Side-chain substitutions in a minibinder against an ANTAR domain-containing protein

The target is a bacterial ANTAR domain-containing protein, possibly just one domain of it. Its site is a largely helical surface of mixed hydrophobic and polar residues, plus neighboring loops.

Target sequence: MTDIQDQRDQLETRLARADAVLKLLASANGIDVETLQSVALDASDHVQEARQLCQLLASSQQKGPALSRRPHDHMTVRVFQRPPAAL

The starting binder, 90 residues in three helices: MSEEDKIMIKIIKLIGKIVKVIIKQYKKLIDKVSDKEKKIIKDGVKKLKAMLEEAAEFLDYIDDEELADEGYEILEERDKDLEELLKKLD

Predicted starting complex, target first:
């Protein structure tokens, strides 16, 4: 069973790896499309895992969505809502 | 400001950096790629947009309104950049 400190350590590791990949990618010259796609997926995987770890940490501290927070209208112009999970 | 909010905004900022760097690299390639390679780039843009959508849901967990606003602004700017790139691909 993973504790909070271990989850935070894994989270920081994933963020550091994603940042390192980004620094290499930002300085790269002559990179082809397939290599760029592969590197992008790798960075995305690290960030996705960090996001999932952070969500687990929020749940373990019983941090739900900020239901008491009033919605911000500046974001209503964008469709960032996902369809509900249908199962 | 909670520790969780600091971590969450760090994740959002990193997502923004990832998208920004990838867009820059796609722009370097766009005039040099075949039509098939353009389809690979379009698929990449779709995946980046999906990542931004998931990140926006993640921002619902940020209690600090100023941090949440900062996060949404980052994601919105990157989504705009992705839309501009799609227009150049067609």
């Amino acid at each position: 069973m993973t504790d909070i400190q271990d989850q935070r350590d894994q989270l920081e590791t994933r963020l550091a790896r994603a940042d390192a990949v980004l620094k290499l990618l930002a300085s790269a010259n002559g990179i082809d499309v397939e290599t760029l796609q592969s590197v992008a997926l790798d960075a995305s995987d690290h960030v996705q895992e960090a996001r999932q770890l952070c969500q687990l940490l929020a749940s373990s501290q019983q941090k739900g969505p900020a239901l008491s927070r009033r919605p911000h209208d500046h974001m209503t112009v964008r469709v960032f809502q996902r369809p509900p999970a249908a199962l | 400001m909670s520790e969780e909010d600091k971590i969450m905004i760090k994740i959002i900022k990193l997502i923004g950096k990832i998208v920004k760097v990838i867009i820059k690299q796609y722009k370097k390639l766009i005039d040099k790629v075949s039509d098939k390679e353009k389809k690979i780039i379009k698929d990449g843009v779709k995946k980046l947009k999906a990542m931004l959508e998931e990140a926006a849901e993640f921002l619902d967990y940020i209690d600090d309104e100023e941090l949440a606003d900062e996060g949404y602004e980052i994601l919105e700017e990157r989504d705009k950049d992705l839309e501009e790139l799609l227009k150049k691909l067609d």

The structures are computed, so every effect on binding is a prediction rather than a measurement. Each mutant is made from the best design so far, the incumbent, and all substitutions are in the binder.

1. I40→V and E65→Y. I40, in helix 2, rests on target V33 and Q37, while E65, in helix 3, grazes target R69, R70 and H72. We'd expect binding on par with the starting design, which stays. The valine keeps both contacts and the tyrosine leans on target R70, so the deleted methyl seems dispensable.

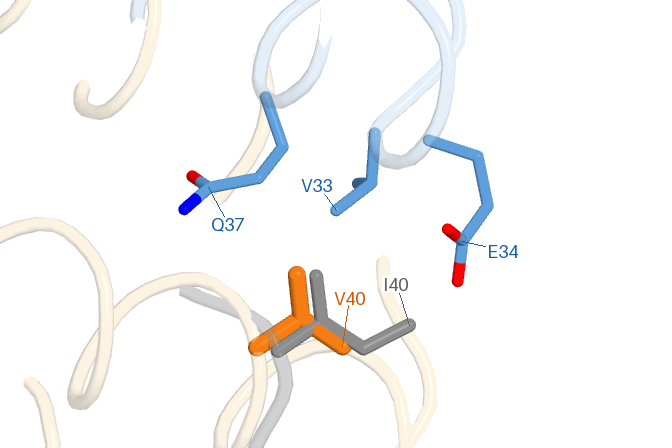
I40→V beside target V33, E34 and Q37, with the old side chain gray, the new one orange and target residues blue. Here and below, any dashes link polar atoms that lie close in one sampled model; only those that persist from model to model count as bonds in the text.

2. G44→V. This helix 2 glycine hardly reaches target Q37. The predicted outcome against the incumbent is a large gain, and the mutant takes over. Valine packs against Q37, while binder Y26 trades its hydrogen bond with that side chain for bonds to the backbone of target V33 and Q37. Filling the gap probably seats this region better, and replacing glycine may also steady the helix.

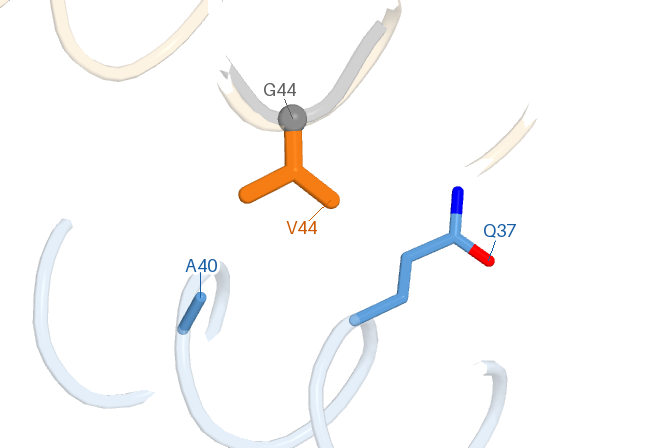
G44→V with target Q37 and A40.

3. M51→F. M51, in helix 2, lies against target S44. With this substitution the complex is predicted to form less readily, so methionine stays. The ring keeps that contact and adds target V47, but a rigid aromatic may fit here less comfortably than a flexible chain.

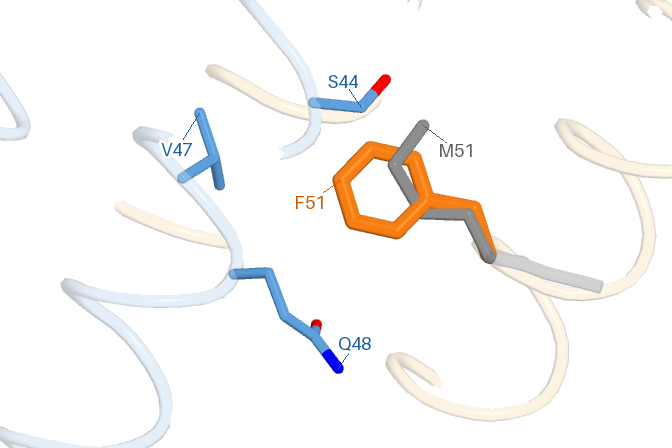
M51→F near target S44, V47 and Q48.

4. E57→M and I62→Y. E57, in helix 2, forms a salt bridge with target R82, and the backbone of loop residue I62 hydrogen-bonds to target R69. Binding is expected to match the incumbent's, and neither substitution is kept. Both positions lose steady contact, while binder E4 picks up target A58. Those polar links may be worth little.

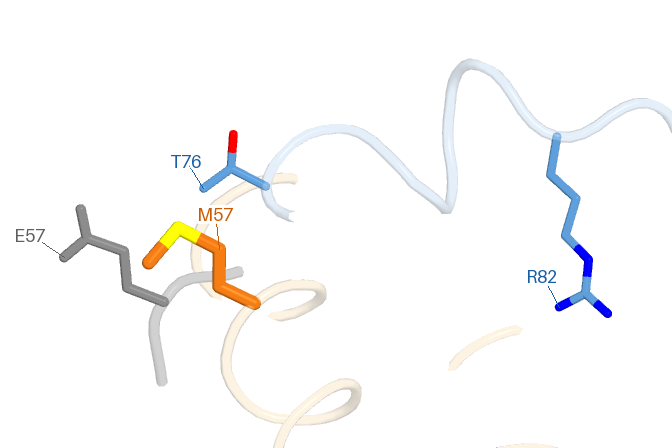
E57→M with target T76 and R82.

5. Q25→K and F58→L. Q25, in helix 1, hydrogen-bonds to the backbone of target L25 and A28 and touches target L36; F58, in helix 2, covers target R51 and C54. The computed result is a gain, and both carry forward. Lysine preserves the bonds and adds packing on target L25, leucine also reaches target Q55, and binder K36 pairs with target E34. Lysine's amine plausibly suits the carbonyls at the end of the target helix, though either substitution could be responsible.

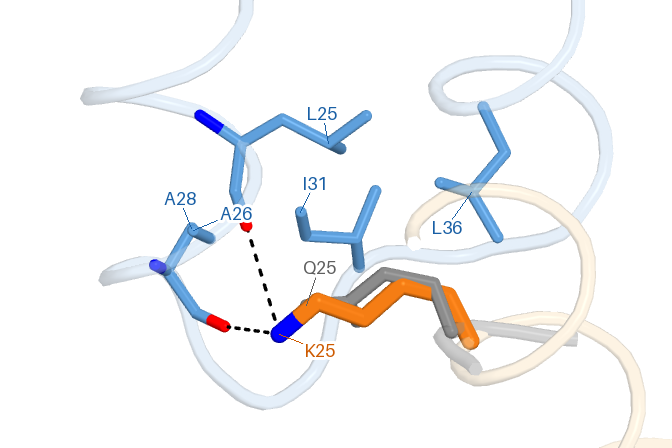
Q25→K among target L25, A26, A28, I31 and L36.

6. V33→A and D63→E, both in loops. Binder V33 brushes the target's own V33, and D63 makes a salt bridge with target K63. The modelled complex forms less readily, so the incumbent stands. Alanine has no steady contact. Glutamate keeps the bridge, but binder D5 and M8 lose target K63 and binder I11 loses target C54, suggesting that helix 1 is disturbed.

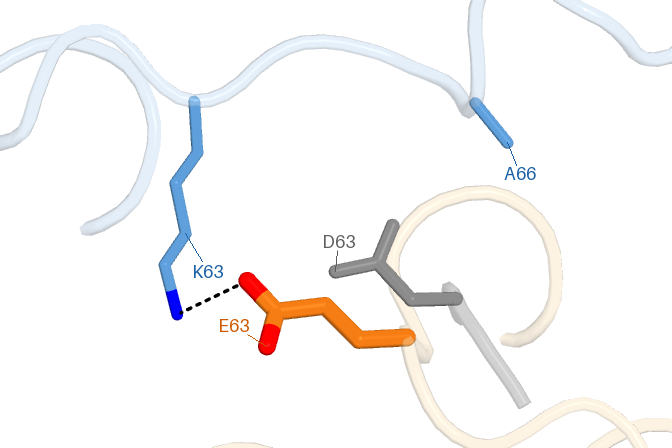
D63→E beside target K63 and A66.

7. L52→A. L52, in helix 2, sits against target F80. We'd expect about the same affinity, and leucine stays. Alanine scarcely reaches the ring, so either that contact matters little or new ones, including a salt bridge from binder K10 to target E12, compensate.

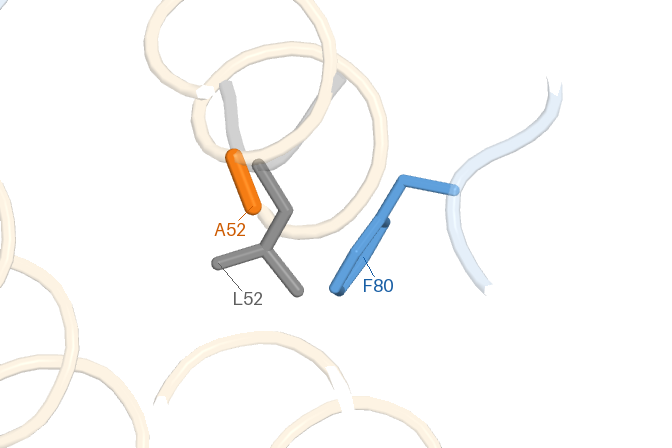
L52→A next to target F80.

8. I41→L. I41, in helix 2, contacts target V33. Relative to the incumbent, the prediction is a large loss, and the mutant is dropped. Leucine still touches target V33, but binder Y26 loses its bond to that residue's backbone, and binder M8 and I11 lose contacts farther off. The two side chains are isomers, so branching is the likely issue.

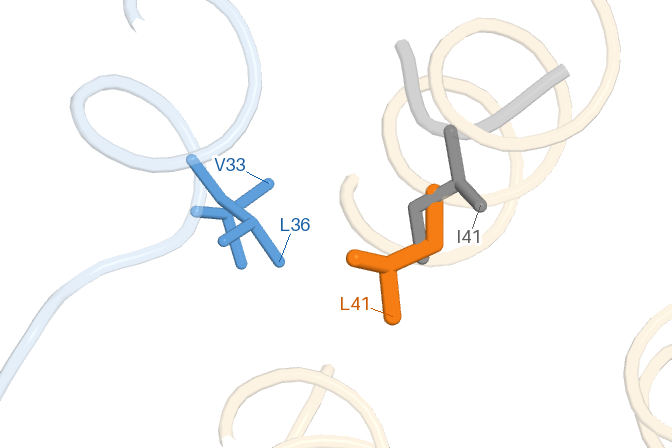
I41→L with target V33 and L36.

9. K25→A and D79→E. K25 bonds to the backbone of target L25 and A28 and packs against target L25 and L36; D79, in helix 3, touches target F80. The complex is predicted to form far less readily, and neither is kept. Glutamate still meets F80, whereas alanine retains only L36. The missing hydrogen bonds are the likeliest cause, although their effect isn't isolated.

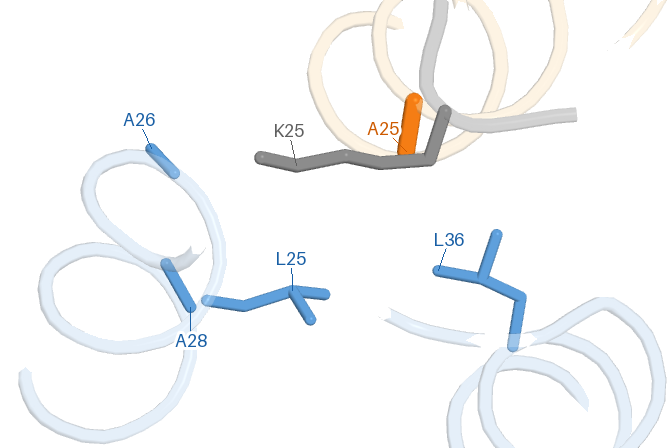
K25→A near target L25, A26, A28 and L36.

10. E4→Q and I22→F, both in helix 1. E4 rests on target K63, and I22 on target A40. For this mutant we'd expect weaker binding, so the incumbent remains. Glutamine hydrogen-bonds to target Q61, and phenylalanine spreads across target L25, L36, V39 and A40. However, binder I18 loses target A43 and binder L29 loses target D32, so the ring may prop its neighbors away.

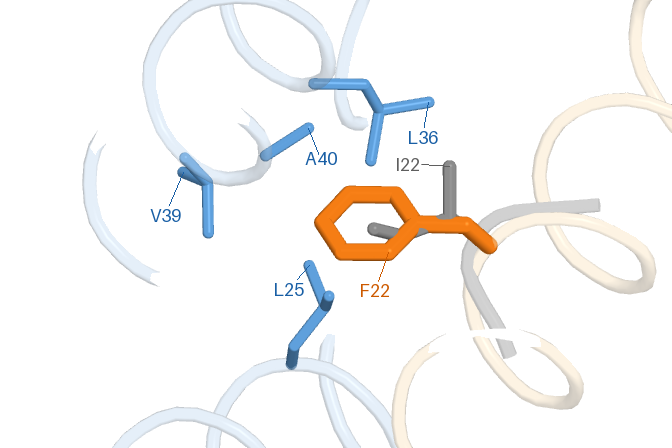
I22→F among target L25, L36, V39 and A40.

11. I22→V and D63→E. I22 touches target A40, and D63 is salt-bridged to target K63. The modelled outcome is a gain, making this the incumbent. Valine keeps A40, and glutamate contacts K63 without the bridge. Binder I11 gains target R51, binder I18 gains target V47, and binder K25 bonds to the backbone of target A26. Since D63→E also appears in a losing mutant, closer seating around the smaller valine is a plausible but unproven explanation.

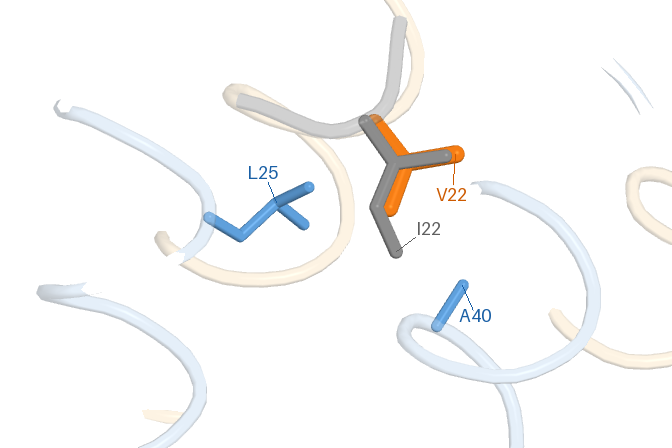
I22→V with target L25 and A40.

12. K25→W and D60→L. K25 bonds to the backbone of target L25, A26 and A28, while the backbone of D60, in helix 2, bonds to target A66 and R69. The complex is expected to form less readily, and both are discarded. Tryptophan lies along the target loop but keeps only the L25 bond, and leucine keeps only the A66 bond. Extra bulk apparently doesn't repay the lost hydrogen bonds.

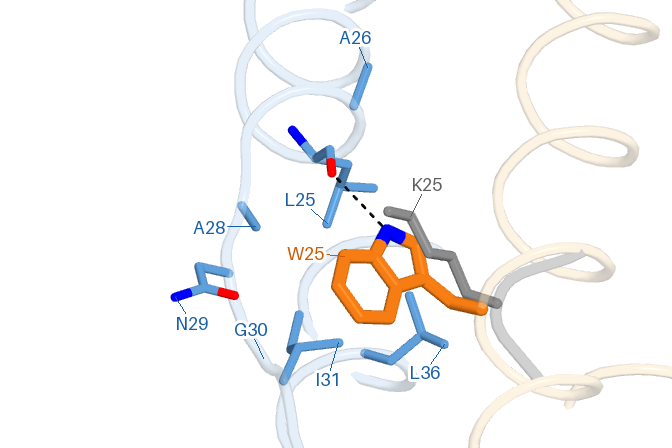
K25→W beside target L25, A28, G30, I31 and L36.

13. L14→N and E53→G. L14, in helix 1, packs against target L15 and V47; E53, in helix 2, skims target F80. We'd expect binding weaker than the incumbent's, so neither carries forward. Both new residues make only glancing contact. A polar amide probably suits the greasy patch poorly, and glycine may loosen its helix.

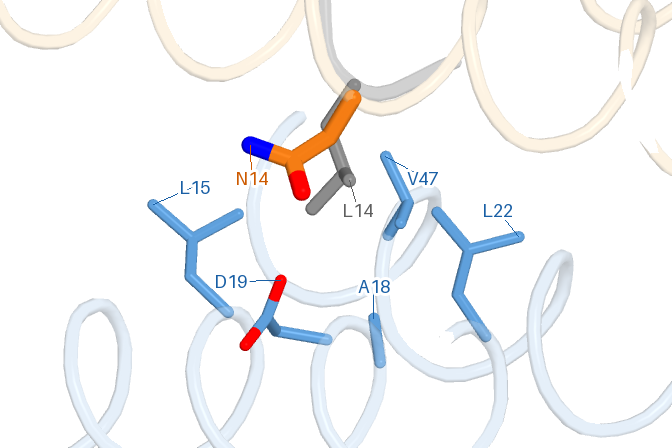
L14→N among target L15, A18, D19, L22 and V47.

14. I11→V and I18→E, both in helix 1. I11 contacts target L15, R51 and C54, and I18 contacts target L22, A43 and V47. The computed outcome is a large loss, leaving the incumbent in place. The binder shifts, with valine holding only L15 and glutamate only L22. A charge on this hydrophobic face is the main suspect, though the shorter valine may contribute.

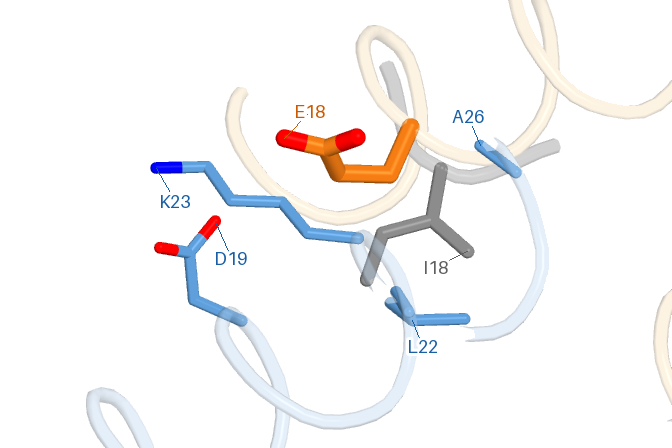
I18→E near target D19, L22, K23 and A26, with the old binder laid onto the new pose.

15. E54→R and Y72→G. E54, in helix 2, hydrogen-bonds to target Q48 and salt-bridges target R51; Y72, in helix 3, lies on target H72 and M75. The complex is predicted to form about as readily, and the incumbent stays. Arginine puts a like charge beside R51 and glycine loses contact, while binder E57 gains a bond to target Q55. The contacts don't really explain this tolerance.

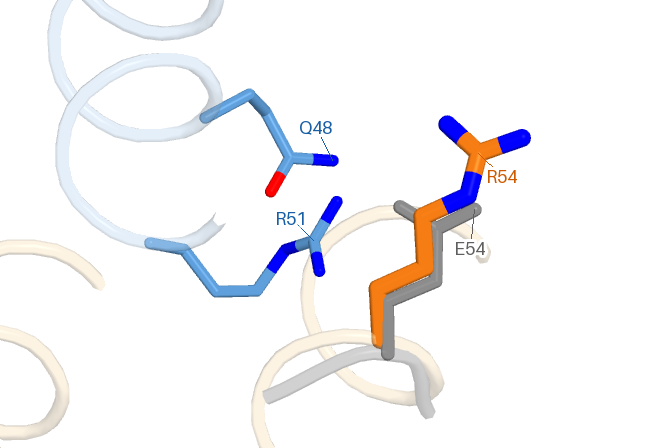
E54→R with target Q48 and R51.

16. E53→K and A68→L. E53 just reaches target F80, and A68, in helix 3, grazes target R69. Expected binding is level with the incumbent's, and neither is adopted. Neither new side chain makes steady contact, which suggests that both positions are peripheral.

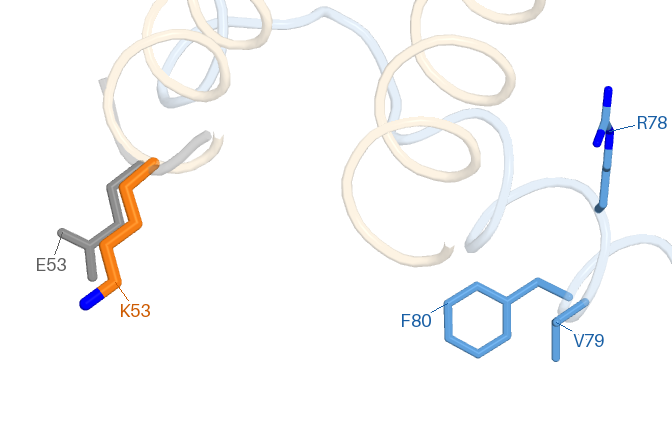
E53→K near target R78, V79 and F80.

17. V21→F and E54→F. V21, in helix 1, nestles against target L22, L25 and A26, and E54 bonds with target Q48 and R51. The prediction is a heavy loss, so the incumbent holds. The binder shifts: its F21 loses target L22, and its F54 swaps polar bonds for packing on target V47 and R51. Either ring may be too bulky for the original fit.

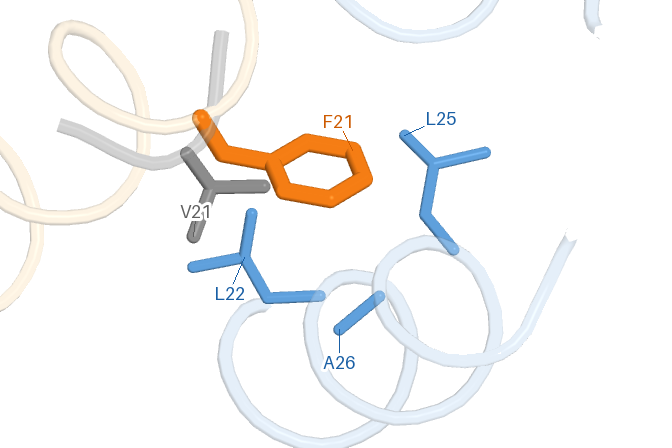
V21→F beside target L22, L25 and A26.

18. E54→T and A56→H, both in helix 2. E54 engages target Q48 and R51, and A56 touches target F80. The modelled complex forms far less readily, and both are rejected. Threonine rests on target V47 and R51, histidine has no steady contact, and binder I11 and L14 lose packing. Since mutant 15 tolerates losing the salt bridge, disturbed packing seems the better explanation.

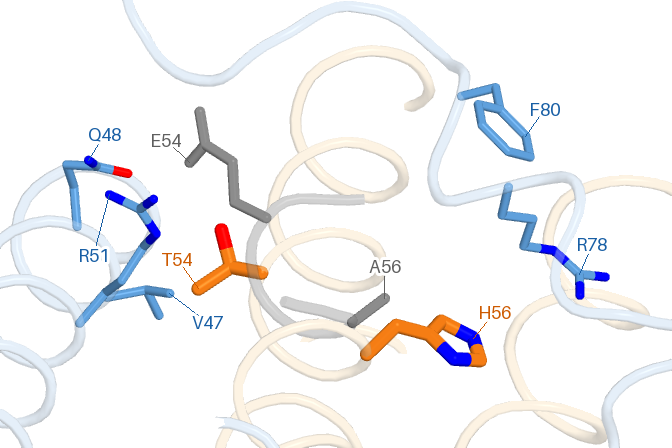
E54→T and A56→H with target V47, Q48, R51, R78 and F80.

The best design overall is mutant 11, carrying I22→V, Q25→K, G44→V, F58→L and D63→E. It is predicted to bind far better than the start, with a confidently modelled interface.

Final sequence: MSEEDKIMIKIIKLIGKIVKVVIKKYKKLIDKVSDKEKKIIKDVVKKLKAMLEEAAELLDYIEDEELADEGYEILEERDKDLEELLKKLD

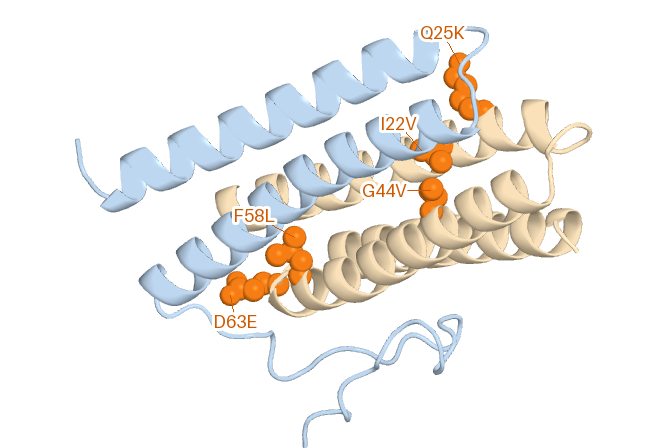
The final complex, with the target pale blue, the binder pale orange and side chains that differ from the start as orange spheres.

The predictions favor an aliphatic face on helix 1, where binder I11, L14, I18, V21 and V22 cover target L15, L22, A40, V47 and C54, followed by lysine at 25 to bond with the target backbone. On helix 2 they favor isoleucine at 41 and valine at 44, against target V33 and Q37, and methionine over phenylalanine at 51. Those three preferences rest on single substitutions; the others, including leucine at 58, come from pairs and are less certain.

The models argue against aromatics at binder positions 21, 22, 25 and 51, polar or charged residues at 14 and 18, alanine at 25 and leucine at 41. Overall they favor side chains that fit without displacing their neighbors, even when a larger one would touch more of the target.